The target was a NIPSNAP domain-containing protein from Actinomycetes, possibly a single domain of it, with the sequence: MTSASLCCPIVELRQYTVHANRRDDLITLFDREFVETQEVLGMRLIGQFRDLDRPDRFVWIRGFADMPTRMEALTAFYSGPVWKQHGAAANVTMIDVDDVHLLHPVDDGAGFPFPGVGEPVERPPADATLTPSSRVEVIVCPVDGDLDEFGRFFAAEVEPQLGGTPLARLETDPSPNTYPALPVRPDENAYVRVARFDDADTYAEYRAARERRPELRAELAKRLTGPPAVLRLAPTARSLLR

The starting design was a 71-residue minibinder: GNMTREELEELARELVEEFKAEKRRRGEEPSEEDFRDFLINAYFEFRFEHPEQDKEAWEEFLELLKEFLRE

Folding the sequences together gives this model.
């Protein structure tokens, strides 16, 4: 039985710029040392990904029960023994880690279909390296105007035409950032769609079908301050979303 | 509270001198990669030890590290 879309009331989409020749070093370290060790402190590690278009980008998503718990969890992790032991090795892979969207599901049913913070989950072993065949797409829409109005438009007019099954529909959380050592994008007004595909061919067909609908892109552009960002992602071996 | 410019300079200088002293003790010349690794680790350690500072202060600290490395 799958928990109804409870993960998570607060979500971070994190896009790291890393040295391209060190991305796999970061992934190996992250999958081994930084997944369960964050989760025991009150976080949900929703996913870890390679960006398929940008070999210098590592993307990951984590969730929290609320903003106060987020502050406590981040404080505990980054002042704790795991980070003291392994943080330096992670840091040397990194160029810029401040491209962060602070988000929440647009409604109670719009979160990821995974158990919430504190609930047990199963993953491959810590040293697993087998790359899943699946693909994940994240679309980030920089909305011009009211997010609730855009969300209704997207659900009524865009989702029926997109194809694929969305795993999450998220929007910018307006809360102040209570952990300033890790910045988030200021003044953001974004709608974010996350979808999973069984394999590269299925994803390629979905993309080709979408490219045949320039009217949809034009209709979106009327409601955006700029073009959507489209992240084409491959899960790591230990990503929960895989 | 925010650290003063003098406090940032003192900390940055101490870290740079320790980095150079460690390389001397090992009989090594720092590579370009060693400089990048030192800078990024010192930068993140400062950010996490001083969460009350803003990004401008963190970047000022990074620039001081770079300046003192060139000495």
């Amino acid at each position: 039985m799958t928990s109804a879309s409870l993960c998570c009331p607060i979500v971070e989409l994190r896009q790291y710029t890393v040295h391209a020749n060190r991305r796999d070093d970061l992934i190996t370290l992250f999958d081994r040392e930084f997944v369960e060790t964050q989760e025991v402190l009150g976080m949900r590690l929703i996913g870890q990904f390679r960006d398929l278009d940008r070999p210098d980008r590592f993307v990951w998503i984590r969730g929290f029960a609320d903003m106060p718990t987020r502050m406590e969890a981040l404080t505990a992790f980054y002042s704790g023994p795991v980070w003291k032991q392994h943080g330096a090795a992670a840091n040397v892979t990194m160029i810029d880690v401040d491209d962060v969207h602070l988000l929440h599901p647009v409604d109670d049913g719009a979160g990821f279909p995974f158990p919430g913070v504190g609930e047990p989950v199963e993953r491959p072993p810590a040293d697993a390296t087998l790359t899943p065949s699946s693909r994940v797409e994240v679309i980030v829409c920089p909305v011009d105007g009211d997010l609730d109005e855009f969300g209704r438009f997207f659900a009524a007019e865009v989702e029926p035409q997109l194809g694929g099954t969305p795993l999450a529909r998220l929007e910018t959380d307006p809360s102040p950032n209570t952990y300033p050592a890790l910045p988030v994008r200021p003044d953001e007004n974004a709608y974010v769609r996350v979808a999973r595909f069984d394999d590269a061919d299925t994803y390629a067909e979905y993309r080709a079908a979408r490219e045949r609908r320039p009217e949809l892109r034009a209709e979106l552009a009327k409601r955006l301050t700029g073009p959507p960002a489209v992240l084409r992602l491959a899960p790591t071996a230990r990503s929960l979303l895989r | 509270g925010n650290m003063t410019r003098e406090e940032l300079e003192e900390l940055a200088r101490e870290l740079v001198e320790e980095f150079k002293a460690e390389k001397r003790r090992r009989g090594e010349e720092p590579s370009e990669e060693d400089f990048r690794d030192f800078l990024i680790n010192a930068y993140f350690e400062f950010r996490f030890e001083h969460p009350e500072q803003d990004k401008e202060a963190w970047e000022e600290f990074l620039e001081l590290l770079k300046e003192f490395l060139r000495e």

The site on the target combined helical residues (Tyr78, Trp83, Ala88, Asn91, Val92) with loop residues, including Val97, Asp98 and the stretch from Pro180 to Pro183. It offered mostly nonpolar surface, interrupted by the amide of Asn91 and the negative charge of Asp98. The binder faced it with its second and third helices. All structures and mutational effects described here were computed, and none was measured experimentally. Each trial was made on the best design so far, called the template, and was compared with it.

## Trial 1: D54S

The mutation D54S was predicted to improve binding. Binder position 54 lay in the loop before helix 3, and neither aspartate nor serine made a lasting contact with the target. Elsewhere, the binder's Pro51 came to rest on target Ala181, while its Phe48 lost contact with Trp83. Removing a negative charge may have helped the loop settle, but the contacts offered no direct explanation. Ser54 was carried into the template.

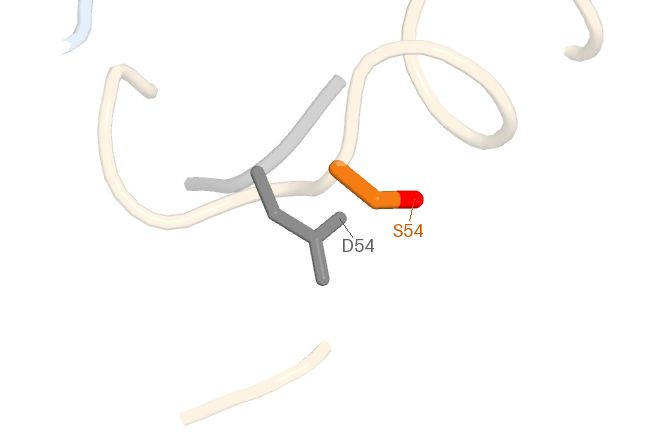
D54S is shown with no target residue near enough to draw; in the close-ups, the old side chain is gray, the new one orange and target residues blue. Here and below, any dashes link polar atoms that lie close in one sampled model; the discussion ignores those that don't recur across predictions.

## Trial 2: K55N

With K55N, predicted affinity decreased sharply. Lys55, in binder helix 3, had formed a salt bridge with target Asp98. Asparagine, shorter and uncharged, found no stable partner, and the binder's Phe44 also lost its contact with Met94. The result suggested that this position needed enough length and positive charge to pair with the target's carboxylate. Lys55 was retained.

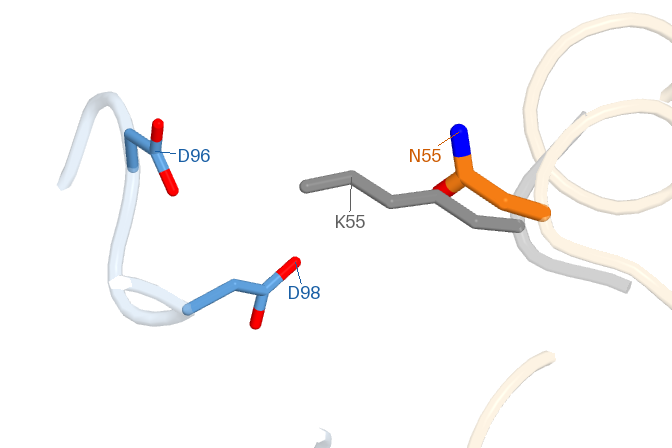
K55N is shown with target Asp96 and Asp98.

## Trial 3: W58Y/E59D

The double mutation W58Y/E59D in helix 3 was computed to be favorable. In the template, Trp58 had lain against target Ala181 and Pro183, whereas the smaller tyrosine lay against Pro180 and Ala181. Both aromatic side chains offered a flat face suited to a proline-rich loop. Neither residue at position 59 held a steady contact.

The binder's Arg47 gained packing against Ala181, and its Phe48 against Trp83 and Tyr179. Its Phe44 left Met94, and near target Arg22 it lost both a salt bridge from Glu33 and a potentially repulsive approach by Arg36. The binder may have seated itself better against the loop, although the effects of the two mutations could not be separated. Both entered the template.

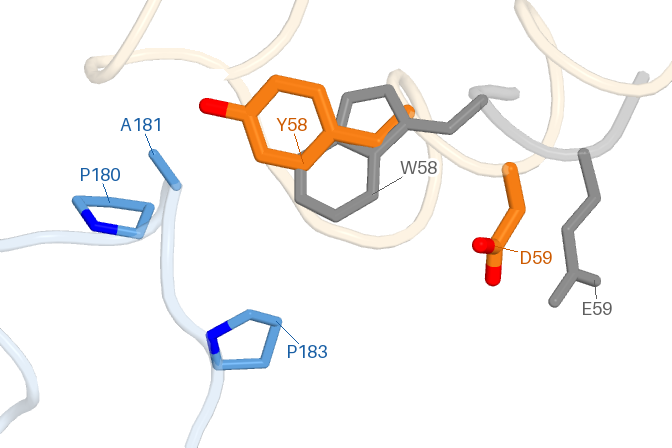
W58Y/E59D is shown with target Pro180, Ala181 and Pro183.

## Trial 4: N41Y

N41Y was predicted to impair binding severely. Asn41, in binder helix 2, had packed against target Ala88 and formed a hydrogen bond with Asn91. The tyrosine variant could not be placed reliably on the target, so its contacts were unknown. A bulky ring probably could not fit where a compact amide had met the target helix. The template kept Asn41.

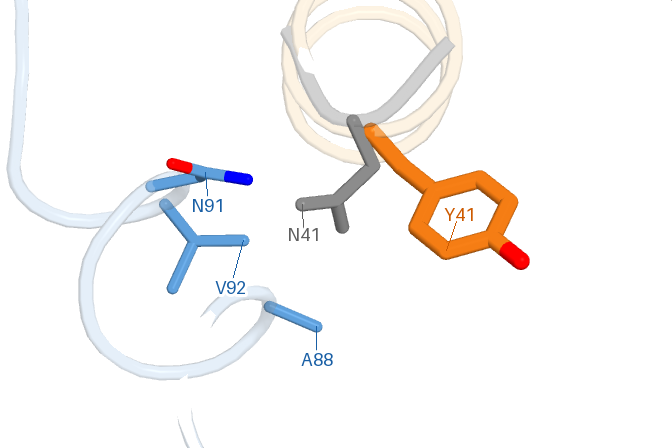
N41Y, laid onto the earlier design's pose, is shown with target Ala88, Asn91 and Val92.

## Trial 5: F48Y

Adding a hydroxyl group through F48Y was expected to reduce affinity. Phe48, in binder helix 2, had been in contact with target Tyr78, Trp83, Tyr179, Ala181 and Leu182. Tyrosine preserved these contacts except the one with Tyr179. A hydroxyl is costly to bury unless it finds a hydrogen-bonding partner, and it may have been poorly accommodated in these largely hydrophobic surroundings. The mutation was not kept.

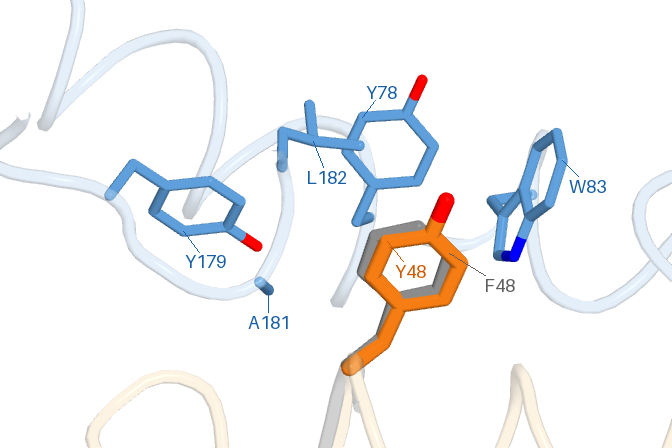
F48Y is shown with target Tyr78, Trp83, Tyr179, Ala181 and Leu182.

## Trial 6: K23A/L39A/E52F/E60R

Predicted affinity increased with K23A/L39A/E52F/E60R. Binder positions 23, 39 and 60, in helices 1, 2 and 3 respectively, had no persistent contact with the target before or after. In the loop, Glu52 had only grazed target Pro180, whereas phenylalanine packed against it, a common pairing of aromatic and proline rings. The binder's Phe44 also regained Met94. The new packing was a possible contributor, but so were changes within the binder, and no single mutation could be credited. All four were carried forward.

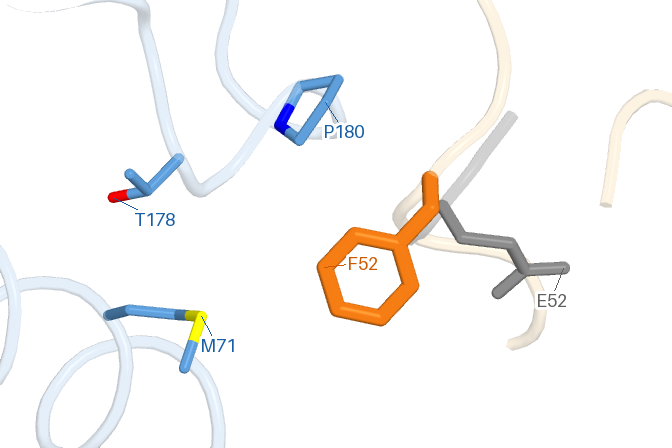
E52F is shown with target Met71, Thr178 and Pro180.

## Trial 7: N41Y/R47Y

The pair N41Y/R47Y in helix 2 was predicted to be strongly deleterious, and no dependable model of the complex emerged. Besides Asn41, it removed the binder's Arg47, which had formed a salt bridge with target Asp98, packed against Ala181 and donated a hydrogen bond to that residue's backbone. Tyrosine could not supply the charge. However, N41Y alone had already caused a large predicted loss, so the cost of replacing Arg47 remained unknown. The template was unchanged.

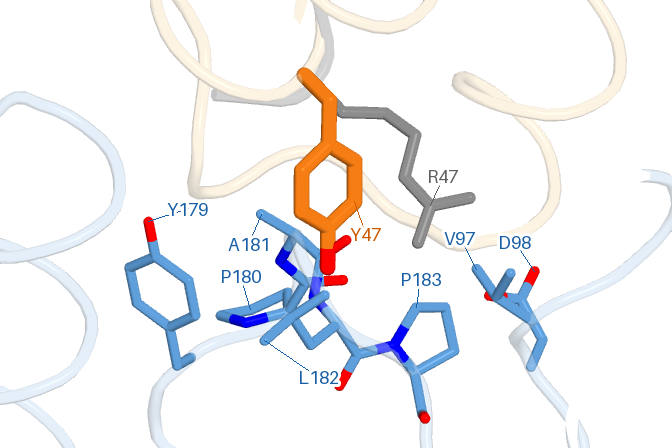
R47Y, laid onto the earlier design's pose, is shown with target Val97, Asp98 and Tyr179 through Pro183.

## Trial 8: P51S

P51S was predicted to be neutral. Pro51, in the binder loop, had packed against target Tyr179 and made a backbone-to-backbone hydrogen bond with Ala181. Serine lost the packing but kept the hydrogen bond, and the binder's Arg47 no longer packed against Ala181. Because a main-chain interaction does not require a particular side chain, its survival may explain the tolerance. With no gain, Pro51 stayed.

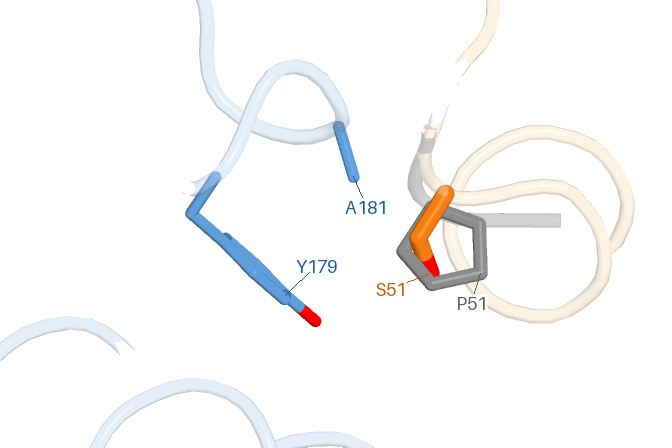
P51S is shown with target Tyr179 and Ala181.

## Trial 9: R36G

Predicted affinity was essentially unchanged by R36G. Arg36, in binder helix 2, had rested against target His19, and glycine made no lasting contact. The binder's Glu33 and Asp37 gained salt bridges with target Arg22, perhaps helped by the removal of a nearby positive charge, and its Phe52 reached Met71. Either these gains offset the loss or the His19 contact had contributed little. The template retained Arg36.

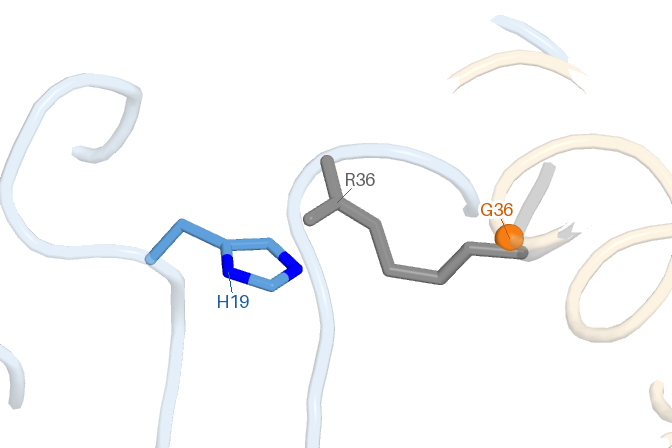
R36G is shown with target His19.

## Trial 10: N41M

N41M was computed to be highly unfavorable. Methionine only brushed target Asn91, reproducing neither the hydrogen bond of Asn41 nor its packing against Ala88. Neighbors along binder helix 2 also lost contacts: Arg36 with His19, Asp37 with Val92 and Ile40 with Asn91. The binder's Phe52 gained Tyr179, evidently without compensating.

Both a rigid aromatic and a flexible nonpolar replacement had now fared badly. The small size and hydrogen bonding of asparagine probably allowed the two helices to lie close together, and Asn41 was kept.

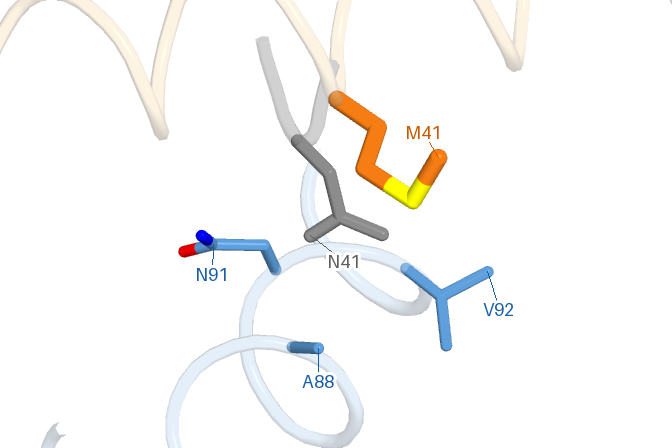
N41M is shown with target Ala88, Asn91 and Val92.

## Trial 11: F48I

The mutation F48I was predicted to leave binding about the same. Isoleucine maintained the binder's packing against target Tyr78 and Trp83 but did not reach Tyr179, Ala181 or Leu182. It thus gave up more contacts than tyrosine had, yet fared better. This suggested that the hydroxyl, rather than the loss of Tyr179, had been the difficulty in F48Y, and that nonpolar contact with Tyr78 and Trp83 mattered more than an aromatic ring. Phe48 remained in the template.

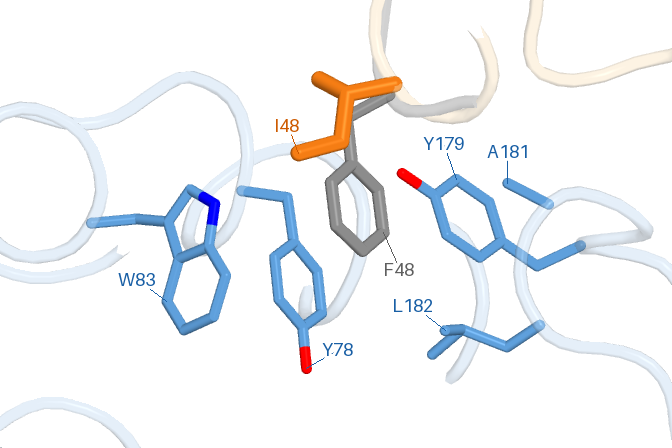
F48I is shown with target Tyr78, Trp83, Tyr179, Ala181 and Leu182.

## Trial 12: R47H/Y58R

R47H/Y58R was expected to reduce affinity greatly, and the binder's placement became uncertain. Histidine, shorter and usually uncharged, was unlikely to bridge target Asp98 and the Ala181 backbone as Arg47 had. Arginine at binder position 58 removed the aromatic ring that had covered Pro180 and Ala181. Both mutations altered contacts with the same target loop, and either could have caused the decline. Neither was adopted.

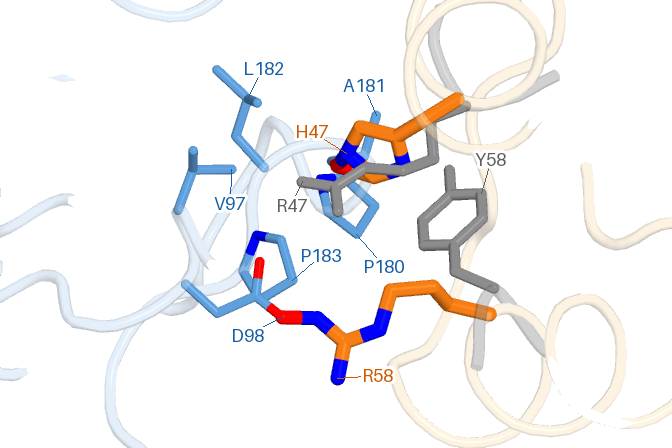
R47H/Y58R is shown with target Val97, Asp98 and Pro180 through Pro183.

## Trial 13: F35L/F52G

The combination F35L/F52G was computed to be neutral. Position 35, in binder helix 2, had no steady contact with the target in either form. Glycine at position 52 left only a marginal contact with target Pro180, and the packing of the binder's Arg47 on Ala181 and Pro51 on Tyr179 disappeared. Unless Leu35 compensated, the Phe52 ring was dispensable, which cautioned against attributing the gain in trial 6 to it. The template stood as before.

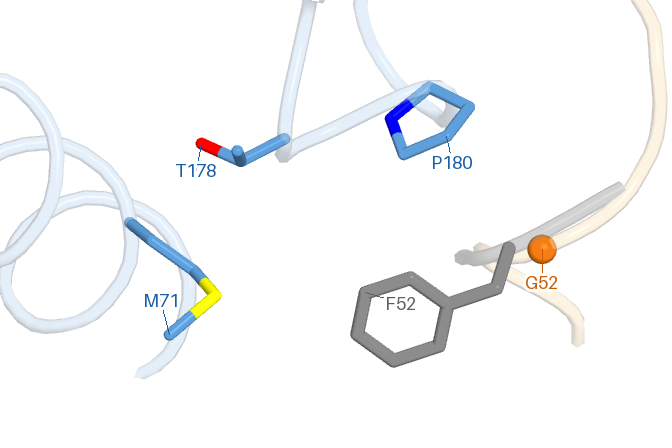
F52G is shown with target Met71, Thr178 and Pro180.

## Trial 14: R36F/P51M/Q53H/K55R

A large decrease in predicted affinity followed R36F/P51M/Q53H/K55R, and the variant had no trustworthy binding orientation. Binder positions 36 and 51 had tolerated smaller residues but now received bulky ones, while the loop residue Gln53 had only skimmed target Pro180. Lys55 had paired with Asp98 and packed against Pro183. Arginine conserved its charge, although the broader guanidinium group might have fitted differently. The cause could not be assigned, and all four mutations were discarded.

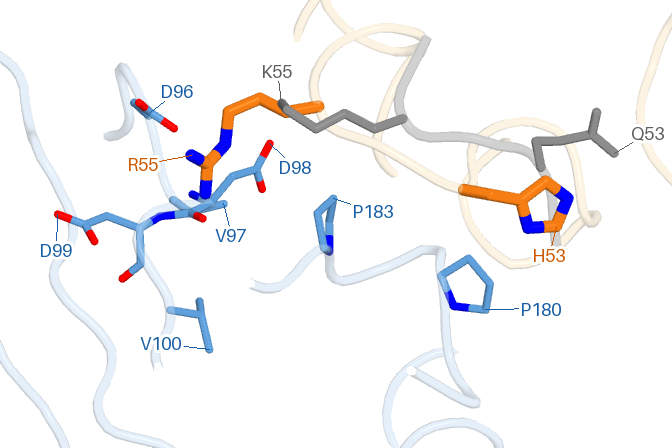
K55R and Q53H, laid onto the earlier design's pose, are shown with target Asp96 through Val100, Pro180 and Pro183.

## Trial 15: D37S/Y43F/F48Y/P51G

D37S/Y43F/F48Y/P51G was predicted to impair binding markedly, leaving no credible arrangement of the complex. In binder helix 2, Asp37 had packed against target Val92, and Tyr43 had made only slight contact with Asp98. F48Y had been unfavorable alone, though less so, which implied a further cost from the other mutations. Glycine at position 51 might have loosened the loop that hydrogen-bonded to Ala181, but this was not tested separately. The template was retained.

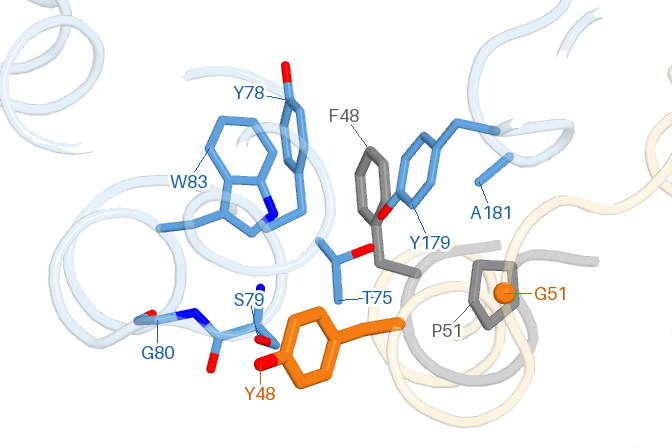
F48Y and P51G, laid onto the earlier design's pose, are shown with target Thr75, Tyr78, Ser79, Gly80, Trp83, Tyr179 and Ala181.

## Trial 16: I40N/F44L/F48W/Y58K

The mutations I40N/F44L/F48W/Y58K were together computed to be very unfavorable, and the binder could not be positioned with confidence. In the template, Ile40 had covered target Asn91 and Val92, and Phe44 had covered Asn91, Met94 and Val97. The mutations made position 40 polar, shrank 44, enlarged 48 beside Tyr78 and Trp83, and replaced the ring at 58 with a charged chain. Much of the hydrophobic fit was probably disturbed, although individual effects were unresolved. None was kept.

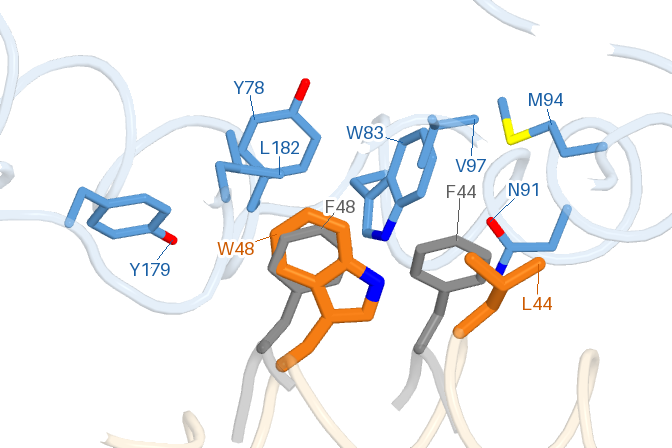
F48W and F44L are shown with target Tyr78, Trp83, Asn91, Met94, Val97, Tyr179 and Leu182.

## The resulting design and what the predictions favored

The best design was that of trial 6, which carried K23A/L39A/E52F/D54S/W58Y/E59D/E60R relative to the start: GNMTREELEELARELVEEFKAEARRRGEEPSEEDFRDFAINAYFEFRFEHPFQSKEAYDRFLELLKEFLRE

Its interface was modelled with confidence and its predicted binding was far better than that of the starting design, even though binder Asp59 lay near the like charge of target Asp98.

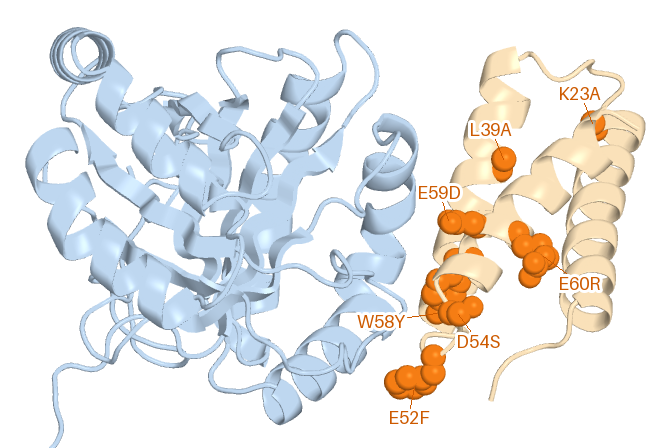
The whole final complex is shown with the target pale blue, the binder pale orange and the side chains that differ from the start as orange spheres.

The predictions most clearly favored three binder features: a compact, hydrogen-bonding asparagine at 41 against target Asn91, a positively charged lysine at 55 reaching Asp98, and a nonpolar phenylalanine or isoleucine at 48 against Tyr78 and Trp83. They were also consistent with keeping Arg47 between Asp98 and Ala181, hydrophobic Ile40 and Phe44 over the surface from Asn91 to Val97, and an aromatic residue at 58 on Pro180 and Ala181, although these positions were changed only in combinations.

Positions 36, 51 and 52 appeared to tolerate smaller side chains, with serine at 51 preserving the backbone hydrogen bond. The changes to avoid, according to the predictions, were larger, more hydrophobic residues at 41, a short uncharged residue at 55, an added hydroxyl at 48, and replacing several of the central contact residues at once.